The target is a bacterial protein containing an OmpR/PhoB-type domain: MNGLVIDKGRHRVTLHGLELQLTMTEFGILTLLAEKQGWVFSRQQIIDAVRGYDFLVTPRAVDVQIFGLRKKLGDFGTMIETVRGMGYRFKSQEEGNDSL

The starting design is a nanobody, numbered sequentially along its chain: QVQLQESGGGLVQPGGSLRLSCAASGRISSNASMSWFRQAPGKEREFVAVAYGGGGKPFYADSVQGRFTVSRDDAKNTVYLQMNSLKPEDTAVYYCAILQLINGITILLYWGQGTQVTVSA

The two are predicted to dock like this:
């Protein structure tokens, strides 16, 4: 169990065994994207999903959050893709997306 | 939503064996992985073993390699942990967890309530 580990129940994220210090907004974005890999979320959809964690809720604020999140994710930062004109997604896995 | 209940814990002498079970209530994805973690007093919760969704070889923490065997019964939504050659260092609360493994990313979705395993001389 190395790599990126997202613990939803304990609100904890580790990268290669080291705990990442994510804001609640960053954690919310990460979990939204990682749970529906391949799905493009518009900036507004991201705002709606993390509403209540941060008062700075604009489309440009989403871009800043994604930039910071990518940096914190290290080698996994590239898994968050910009889809120009549409929004952001986590890179899709091949067939067999998990959903619980 | 999904509830996990561990059983089979108890008190055992060094060198002994125990078999843990964890049944999931509710529906989980067929590709979900079922896993075991443990937490000793004063320590962080640590990975023990995982039985991957879709088959494949299980994966174990180095500390339990060769002594523990994880298995699953998909018809019963149940994961098992056979623990042999138990040592005092294995004393911990053992937790079942459902996780999703995608592109090298682990998402821990649900935790059980835990079952105590105590190995004492």
């Amino acid at each position: 169990m190395n790599g990126l580990v997202i613990d939803k129940g304990r609100h904890r994220v580790t990268l290669h065994g080291l705990e990442l210090q994510l804001t609640m907004t960053e954690f919310g974005i990460l979990t939204l994207l990682a749970e529906k890999q391949g799905w493009v979320f518009s900036r507004q959809q991201i705002i709606d999903a993390v509403r209540g964690y941060d008062f700075l809720v604009t489309p440009r604020a989403v871009d800043v959050q994604i930039f910071g999140l990518r940096k914190k994710l290290g080698d996994f930062g590239t898994m968050i893709e910009t889809v120009r004109g549409m929004g952001y997604r986590f890179k899709s896995q091949e067939e067999g997306n998990d959903s619980l | 939503q999904v509830q996990l209940q561990e059983s089979g814990g108890g008190l055992v002498q060094p060198g002994g064996s125990l078999r843990l079970s964890c049944a999931a209530s509710g529906r989980i994805s067929s590709n979900a992985s079922m896993s075991w973690f443990r937490q000793a007093p004063g320590k962080e919760r640590e990975f023990v073993a995982v039985a991957y969704g879709g088959g494949g070889k299980p994966f174990y923490a180095d500390s339990v390699q060769g002594r523990f065997t994880v298995s699953r019964d998909d018809a019963k939504n149940t994961v098992y942990l056979q623990m042999n050659s138990l040592k005092p260092e294995d004393t911990a609360v053992y937790y079942c967890a459902i996780l999703q493994l995608i592109n090298g990313i682990t998402i821990l979705l649900y935790w059980g309530q835990g079952t105590q395993v105590t190995v004492s001389a």

No binding has been measured; every structure and outcome here is a computed prediction.

The binder's CDR3 lies along the target's N-terminal strand, with T106 and L108 making backbone hydrogen bonds to target L4, I6 and K8. Binder I105 rests against target L4, F76 and F90, and binder I107 against target I6, K8, A34 and E35. From the framework, E44 forms salt bridges with target R10 and R12, and W111 hydrogen-bonds to target D7. Each round mutates the working design, the best so far.

Does N103S/I107T make this a weaker binder? Yes, it is predicted to be far weaker. Binder N103 hydrogen-bonded to target Q37, and I107 covered the patch around target I6 and A34. Both replacements are smaller and the variant cannot be placed reliably, but their effects are inseparable.

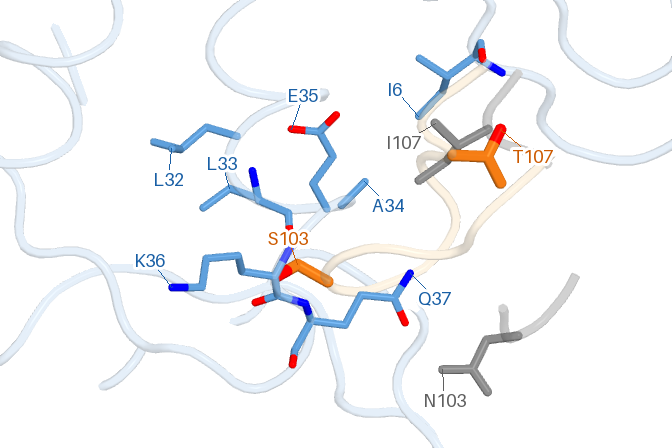
N103S/I107T overlaid on the earlier pose near target I6, A34 and Q37, with old side chains gray, new ones orange and target residues blue. The close-ups each come from a single predicted structure, whose polar contacts are dashed; the text follows the consensus of the predictions, so the two can differ.

Does L99G/L108H bind more tightly than the working design? No, predicted binding is much weaker, with no dependable pose. Binder L99 only grazed target M1, while L108 lay on target V5 and D7. Polar histidine may suit that spot poorly, or glycine may loosen the loop.

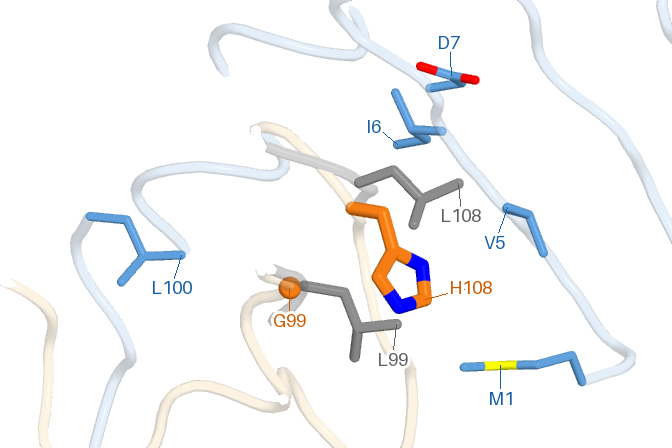
L99G/L108H overlaid on the earlier pose near target M1, V5 and D7.

How does I105Q alter the interaction? The modelled interaction is greatly diminished, and the binder's placement becomes uncertain. Isoleucine sat among target L4, F76 and F90, a greasy pocket that probably offers glutamine's amide few hydrogen-bond partners.

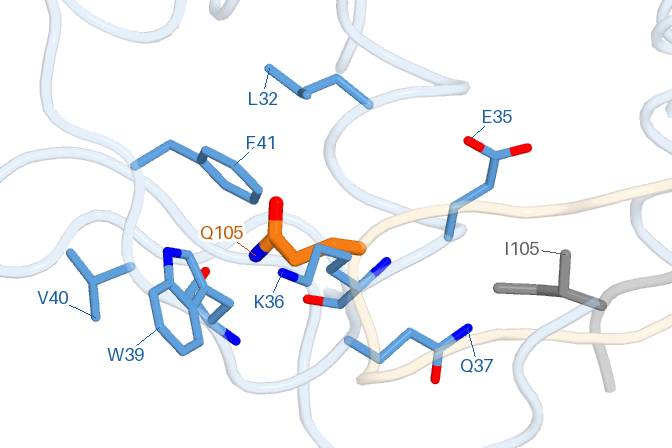
I105Q overlaid on the earlier pose near target E35, Q37 and W39.

Does L108I help the binder stick? Yes, predicted binding improves, and L108I enters the working design. Isoleucine keeps the same contacts with target V5 and D7 and backbone bonds to I6 and K8. Contacts alone don't explain the gain; a beta-branched side chain may favor the extended strand shape.

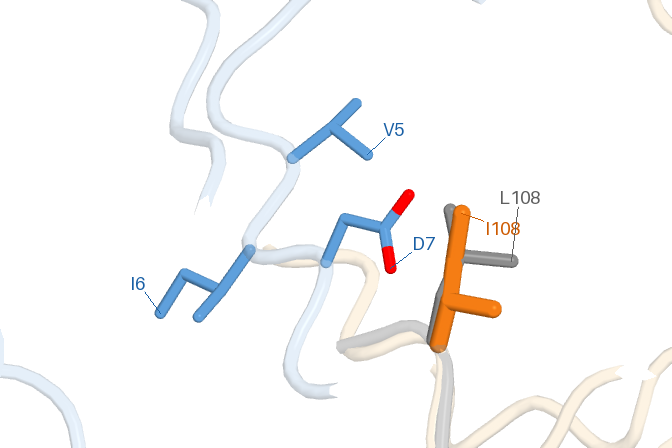
L108I beside target V5, I6 and D7.

Might N103D/G104H weaken binding? Yes, the prediction is weaker. Binder H104 gains a backbone bond to target L4 and leans on F76, both of which glycine merely brushed. However, D103 gives up asparagine's contact with target M79 and scarcely reaches Q93, a loss that may outweigh the gain.

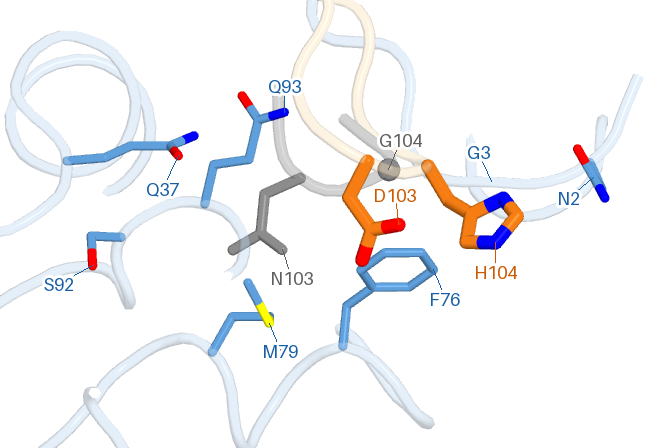
N103D/G104H near target F76, M79 and Q93.

Is I105F/T106K a tighter binder? No, it is expected to be far weaker, and no convincing complex emerges. Phenylalanine may crowd the pocket that binder I105 filled, while lysine puts a long, charged chain where T106 met target V5. Either could be responsible.

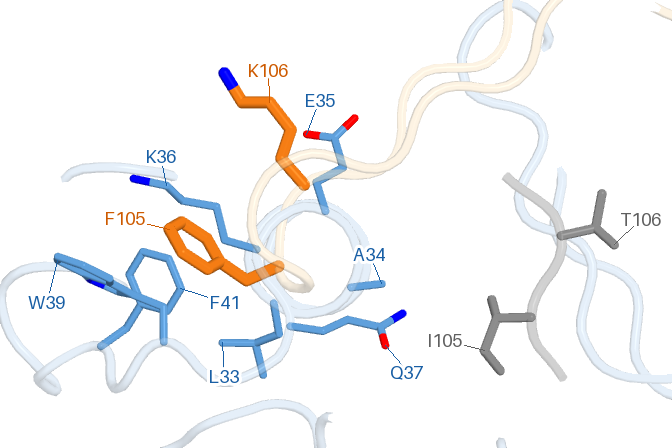
I105F/T106K overlaid on the earlier pose near target E35, Q37 and W39.

What does L101I do to the interaction? It leaves the computed interaction essentially unaltered and is not kept. Binder L101 has no consistent contact in the working design, and isoleucine only skims target N97, so little is gained or lost.

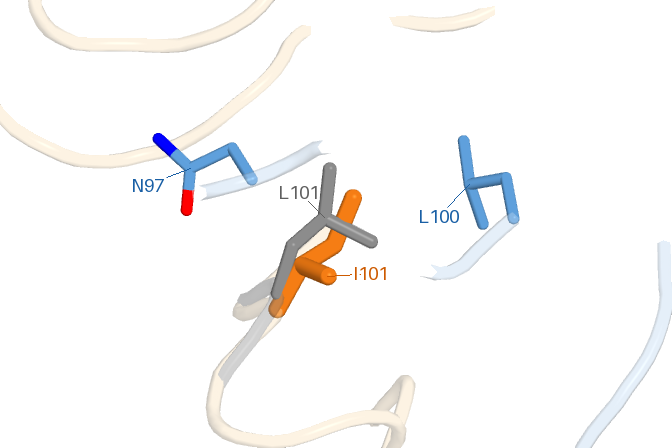
L101I near target N97 and L100.

Does I105V/T106V improve the binder's hold? No, predicted binding stays roughly where it was, so the pair is set aside. Binder V105 keeps the pocket contacts and adds target I6, while V106 preserves threonine's backbone bonds and contact with target V5. Binder N103 also regains its hydrogen bond to target Q37. Threonine's hydroxyl appears dispensable.

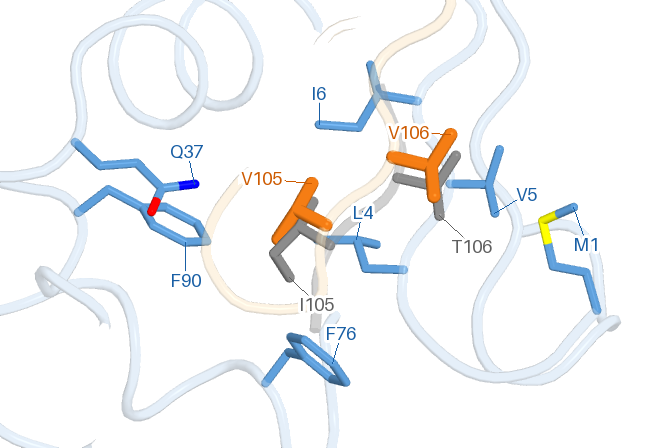
I105V/T106V among target L4, V5, I6, F76 and F90.

Is binding weaker with L99F/T106V? Yes, it is modelled as weaker. Binder V106 again keeps the strand pairing, while F99 loses leucine's faint touch on target M1. New hydrogen bonds from binder N103 to target Q37 and Q93 do not compensate. Since T106V was tolerated in the previous pair, suspicion falls on phenylalanine, though the contacts explain little.

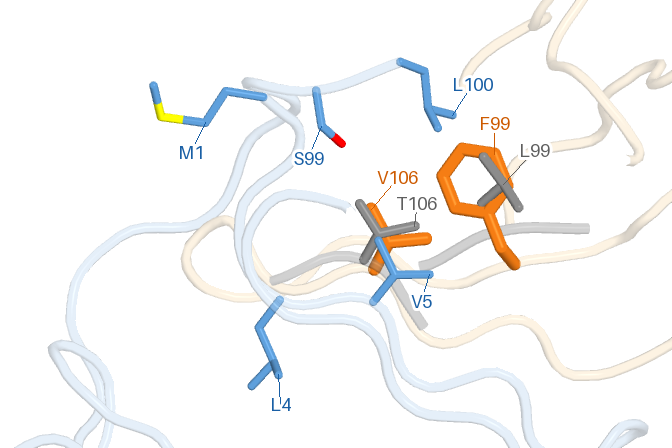
L99F/T106V near target M1, L4 and V5.

Does T106F tighten binding? No, predicted binding is far weaker. Phenylalanine retains the backbone bonds and contact with target V5, and even adds target M1 and L100. The contacts don't account for the drop, but this strand position may prefer compact, beta-branched threonine or valine.

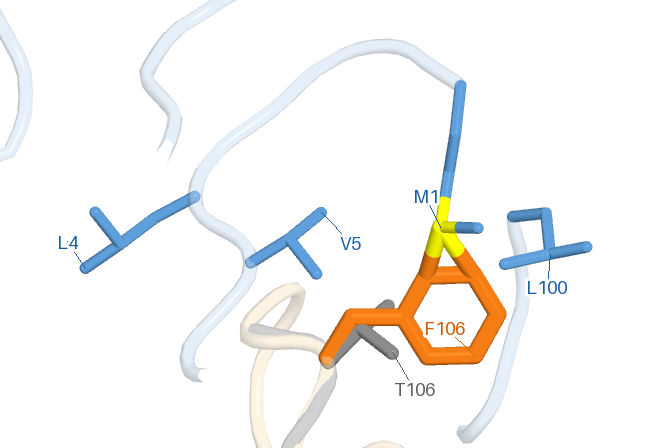
T106F beside target M1, V5 and L100.

What effect does I107A/I108V have? The predicted interaction is sharply diminished, leaving no trustworthy pose. Binder I107 lay against target I6, K8 and A34, and I108 against V5 and D7. Trimming both plausibly removes too much nonpolar surface.

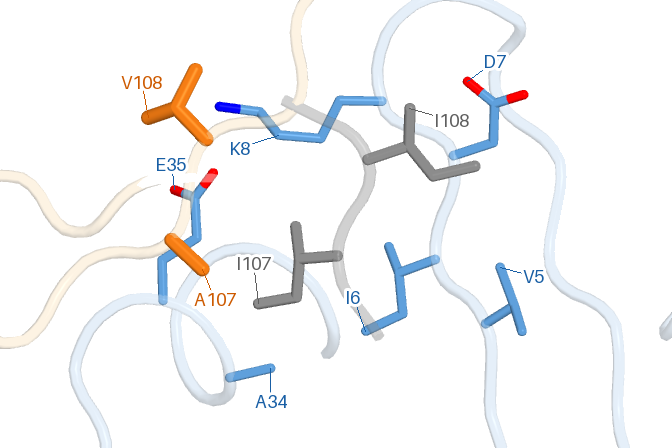
I107A/I108V overlaid on the earlier pose near target V5, I6, D7 and A34.

Does G104N/I108Y make the binder stick better? No, computed binding is much worse, and the docking is uncertain. Binder G104 sat lightly against target L4 and F76, and I108 lay over V5 and D7. Both replacements add bulk, and either might disturb the strand pairing.

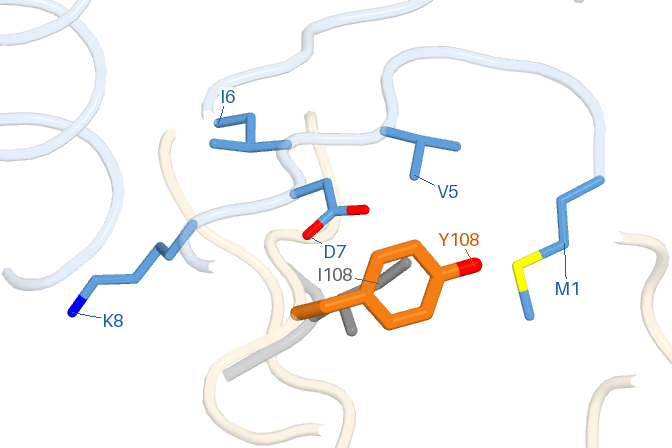
I108Y overlaid on the earlier pose near target V5, D7 and K8.

Would L99F/G104A weaken the binder? Yes, greatly, according to the prediction, which finds no reliable arrangement. Neither original residue made more than glancing contact, so loop shape may be the issue: glycine allows backbone turns that alanine resists. Phenylalanine may also contribute.

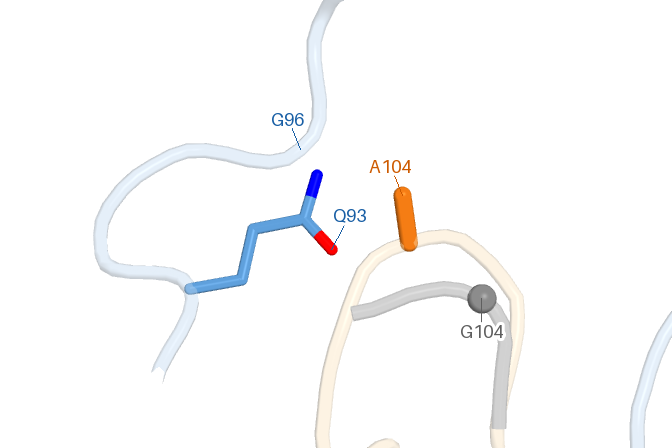
G104A near target Q93 and G96.

Does N31S/I102R bind more tightly? Yes, it is predicted to bind far more tightly, and both mutations join the working design. Binder position 31 makes no lasting contact before or after, and R102 rests on target Q37 as isoleucine did. The new contacts lie elsewhere: binder F47 and V50 meet target L100, and binder Y52 meets target S99. Better seating of the target's C-terminal tail may explain the gain, but neither mutation can be credited alone.

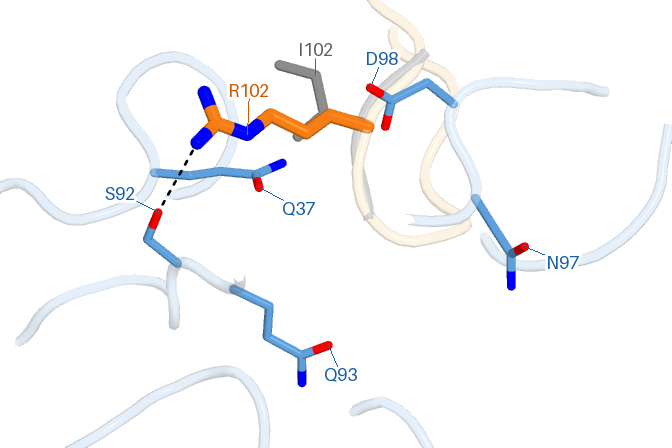
I102R near target Q37, Q93 and D98.

How does L101I/I105V change the interaction? The modelled interaction is enhanced, and the pair is carried forward. Binder I101 adds target S99 to leucine's contacts with D98 and L100, while V105 keeps the pocket contacts. Hydrogen bonds appear from binder Q100 to target E35's backbone and from binder R102's backbone to target Q37. Both mutations appeared in neutral rounds earlier, so the benefit may depend on their pairing or on the reseated tail.

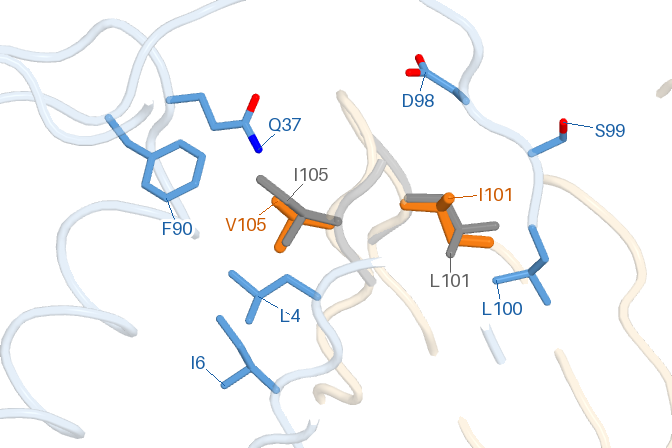
L101I/I105V near target L4, F90, D98, S99 and L100.

Does I101H/I108F give a better grip? No, predicted binding is far worse, with no credible pose. Rings replace both binder I101, against target D98, S99 and L100, and I108, against target V5 and D7. Either may fit poorly.

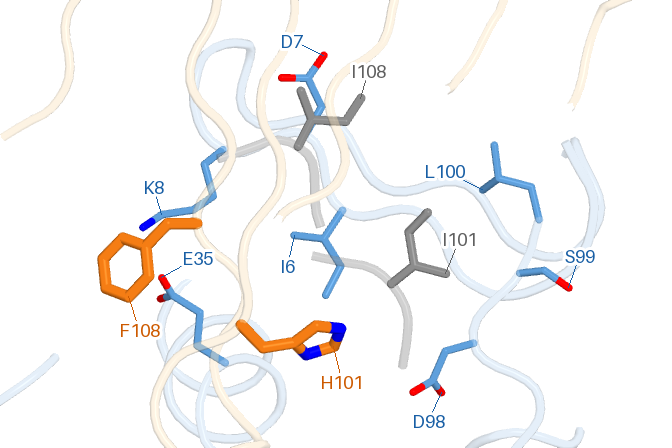
I101H/I108F overlaid on the earlier pose near target D7, D98 and L100.

Is I101F/V105Y a weaker binder? Yes, it is expected to be much weaker. Binder Y105 loses target F76 but reaches I6, A34, Q37 and M79, hydrogen-bonding to A34's backbone. F101 leaves the target's tail and just brushes M1, and binder F47, V50 and Y52 lose their tail contacts too. That loss probably outweighs the additions.

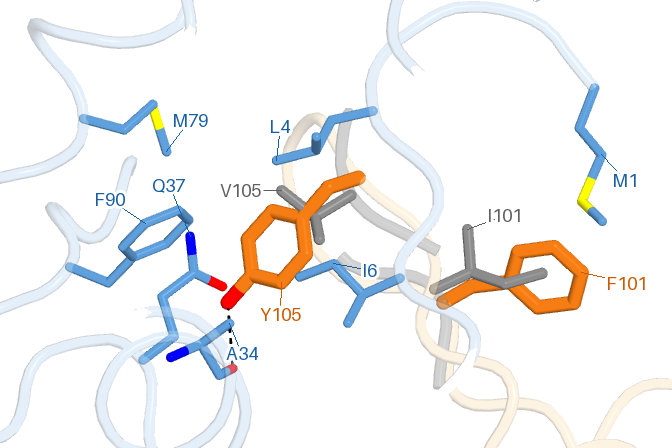
I101F/V105Y near target M1, L4, A34, M79 and F90.

Does I101L/I108E bind more tightly? No, computed binding is far weaker, and the pose is unresolved. Binder position 101, against the tail, simply returns to a leucine that earlier working designs carried. Glutamate is the likelier cause, since it replaces isoleucine's packing on target V5 and D7 with a negative charge near that aspartate.

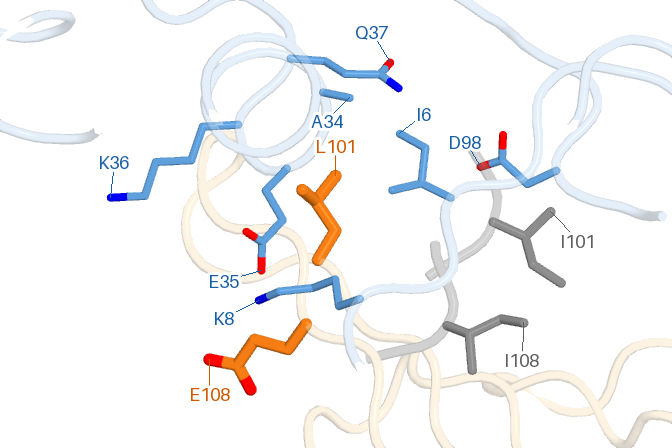
I101L/I108E overlaid on the earlier pose near target I6, K8 and D98.

The best design overall carries N31S/L101I/I102R/I105V/L108I and is predicted to bind far better than the start, with a confidently modelled interface: QVQLQESGGGLVQPGGSLRLSCAASGRISSSASMSWFRQAPGKEREFVAVAYGGGGKPFYADSVQGRFTVSRDDAKNTVYLQMNSLKPEDTAVYYCAILQIRNGVTIILYWGQGTQVTVSA

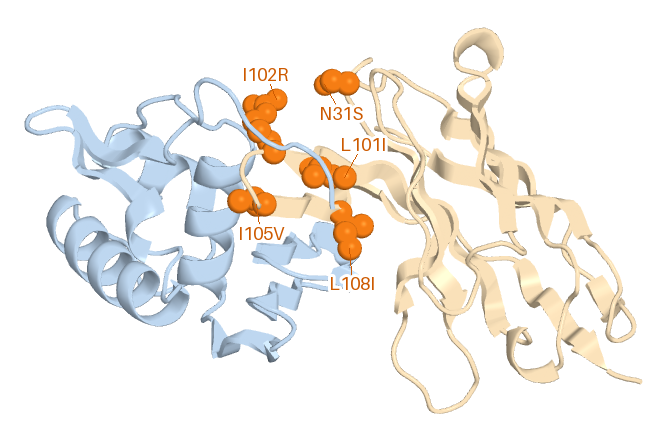
The final complex, with the target pale blue, the binder pale orange and side chains that differ from the start as orange spheres.

What does this target want from a binder? The predictions favor a CDR3 that pairs, backbone to backbone, with target L4, I6 and K8 and carries compact, beta-branched side chains. That means valine or isoleucine at binder 105 for the target's L4, F76 and F90 pocket, threonine or valine at 106, and isoleucine at 107 and 108. They also favor holding the target's tail against binder F47, V50, Y52 and I101, as seen with S31 and R102 present.

Binder L99, N103 and G104 seem best retained, though they were only changed in pairs. The predictions argue against glutamine at 105 and phenylalanine at 106 and, less directly, against rings, charges or trimming along 105 to 108. Extra contacts alone do not ensure better predicted binding.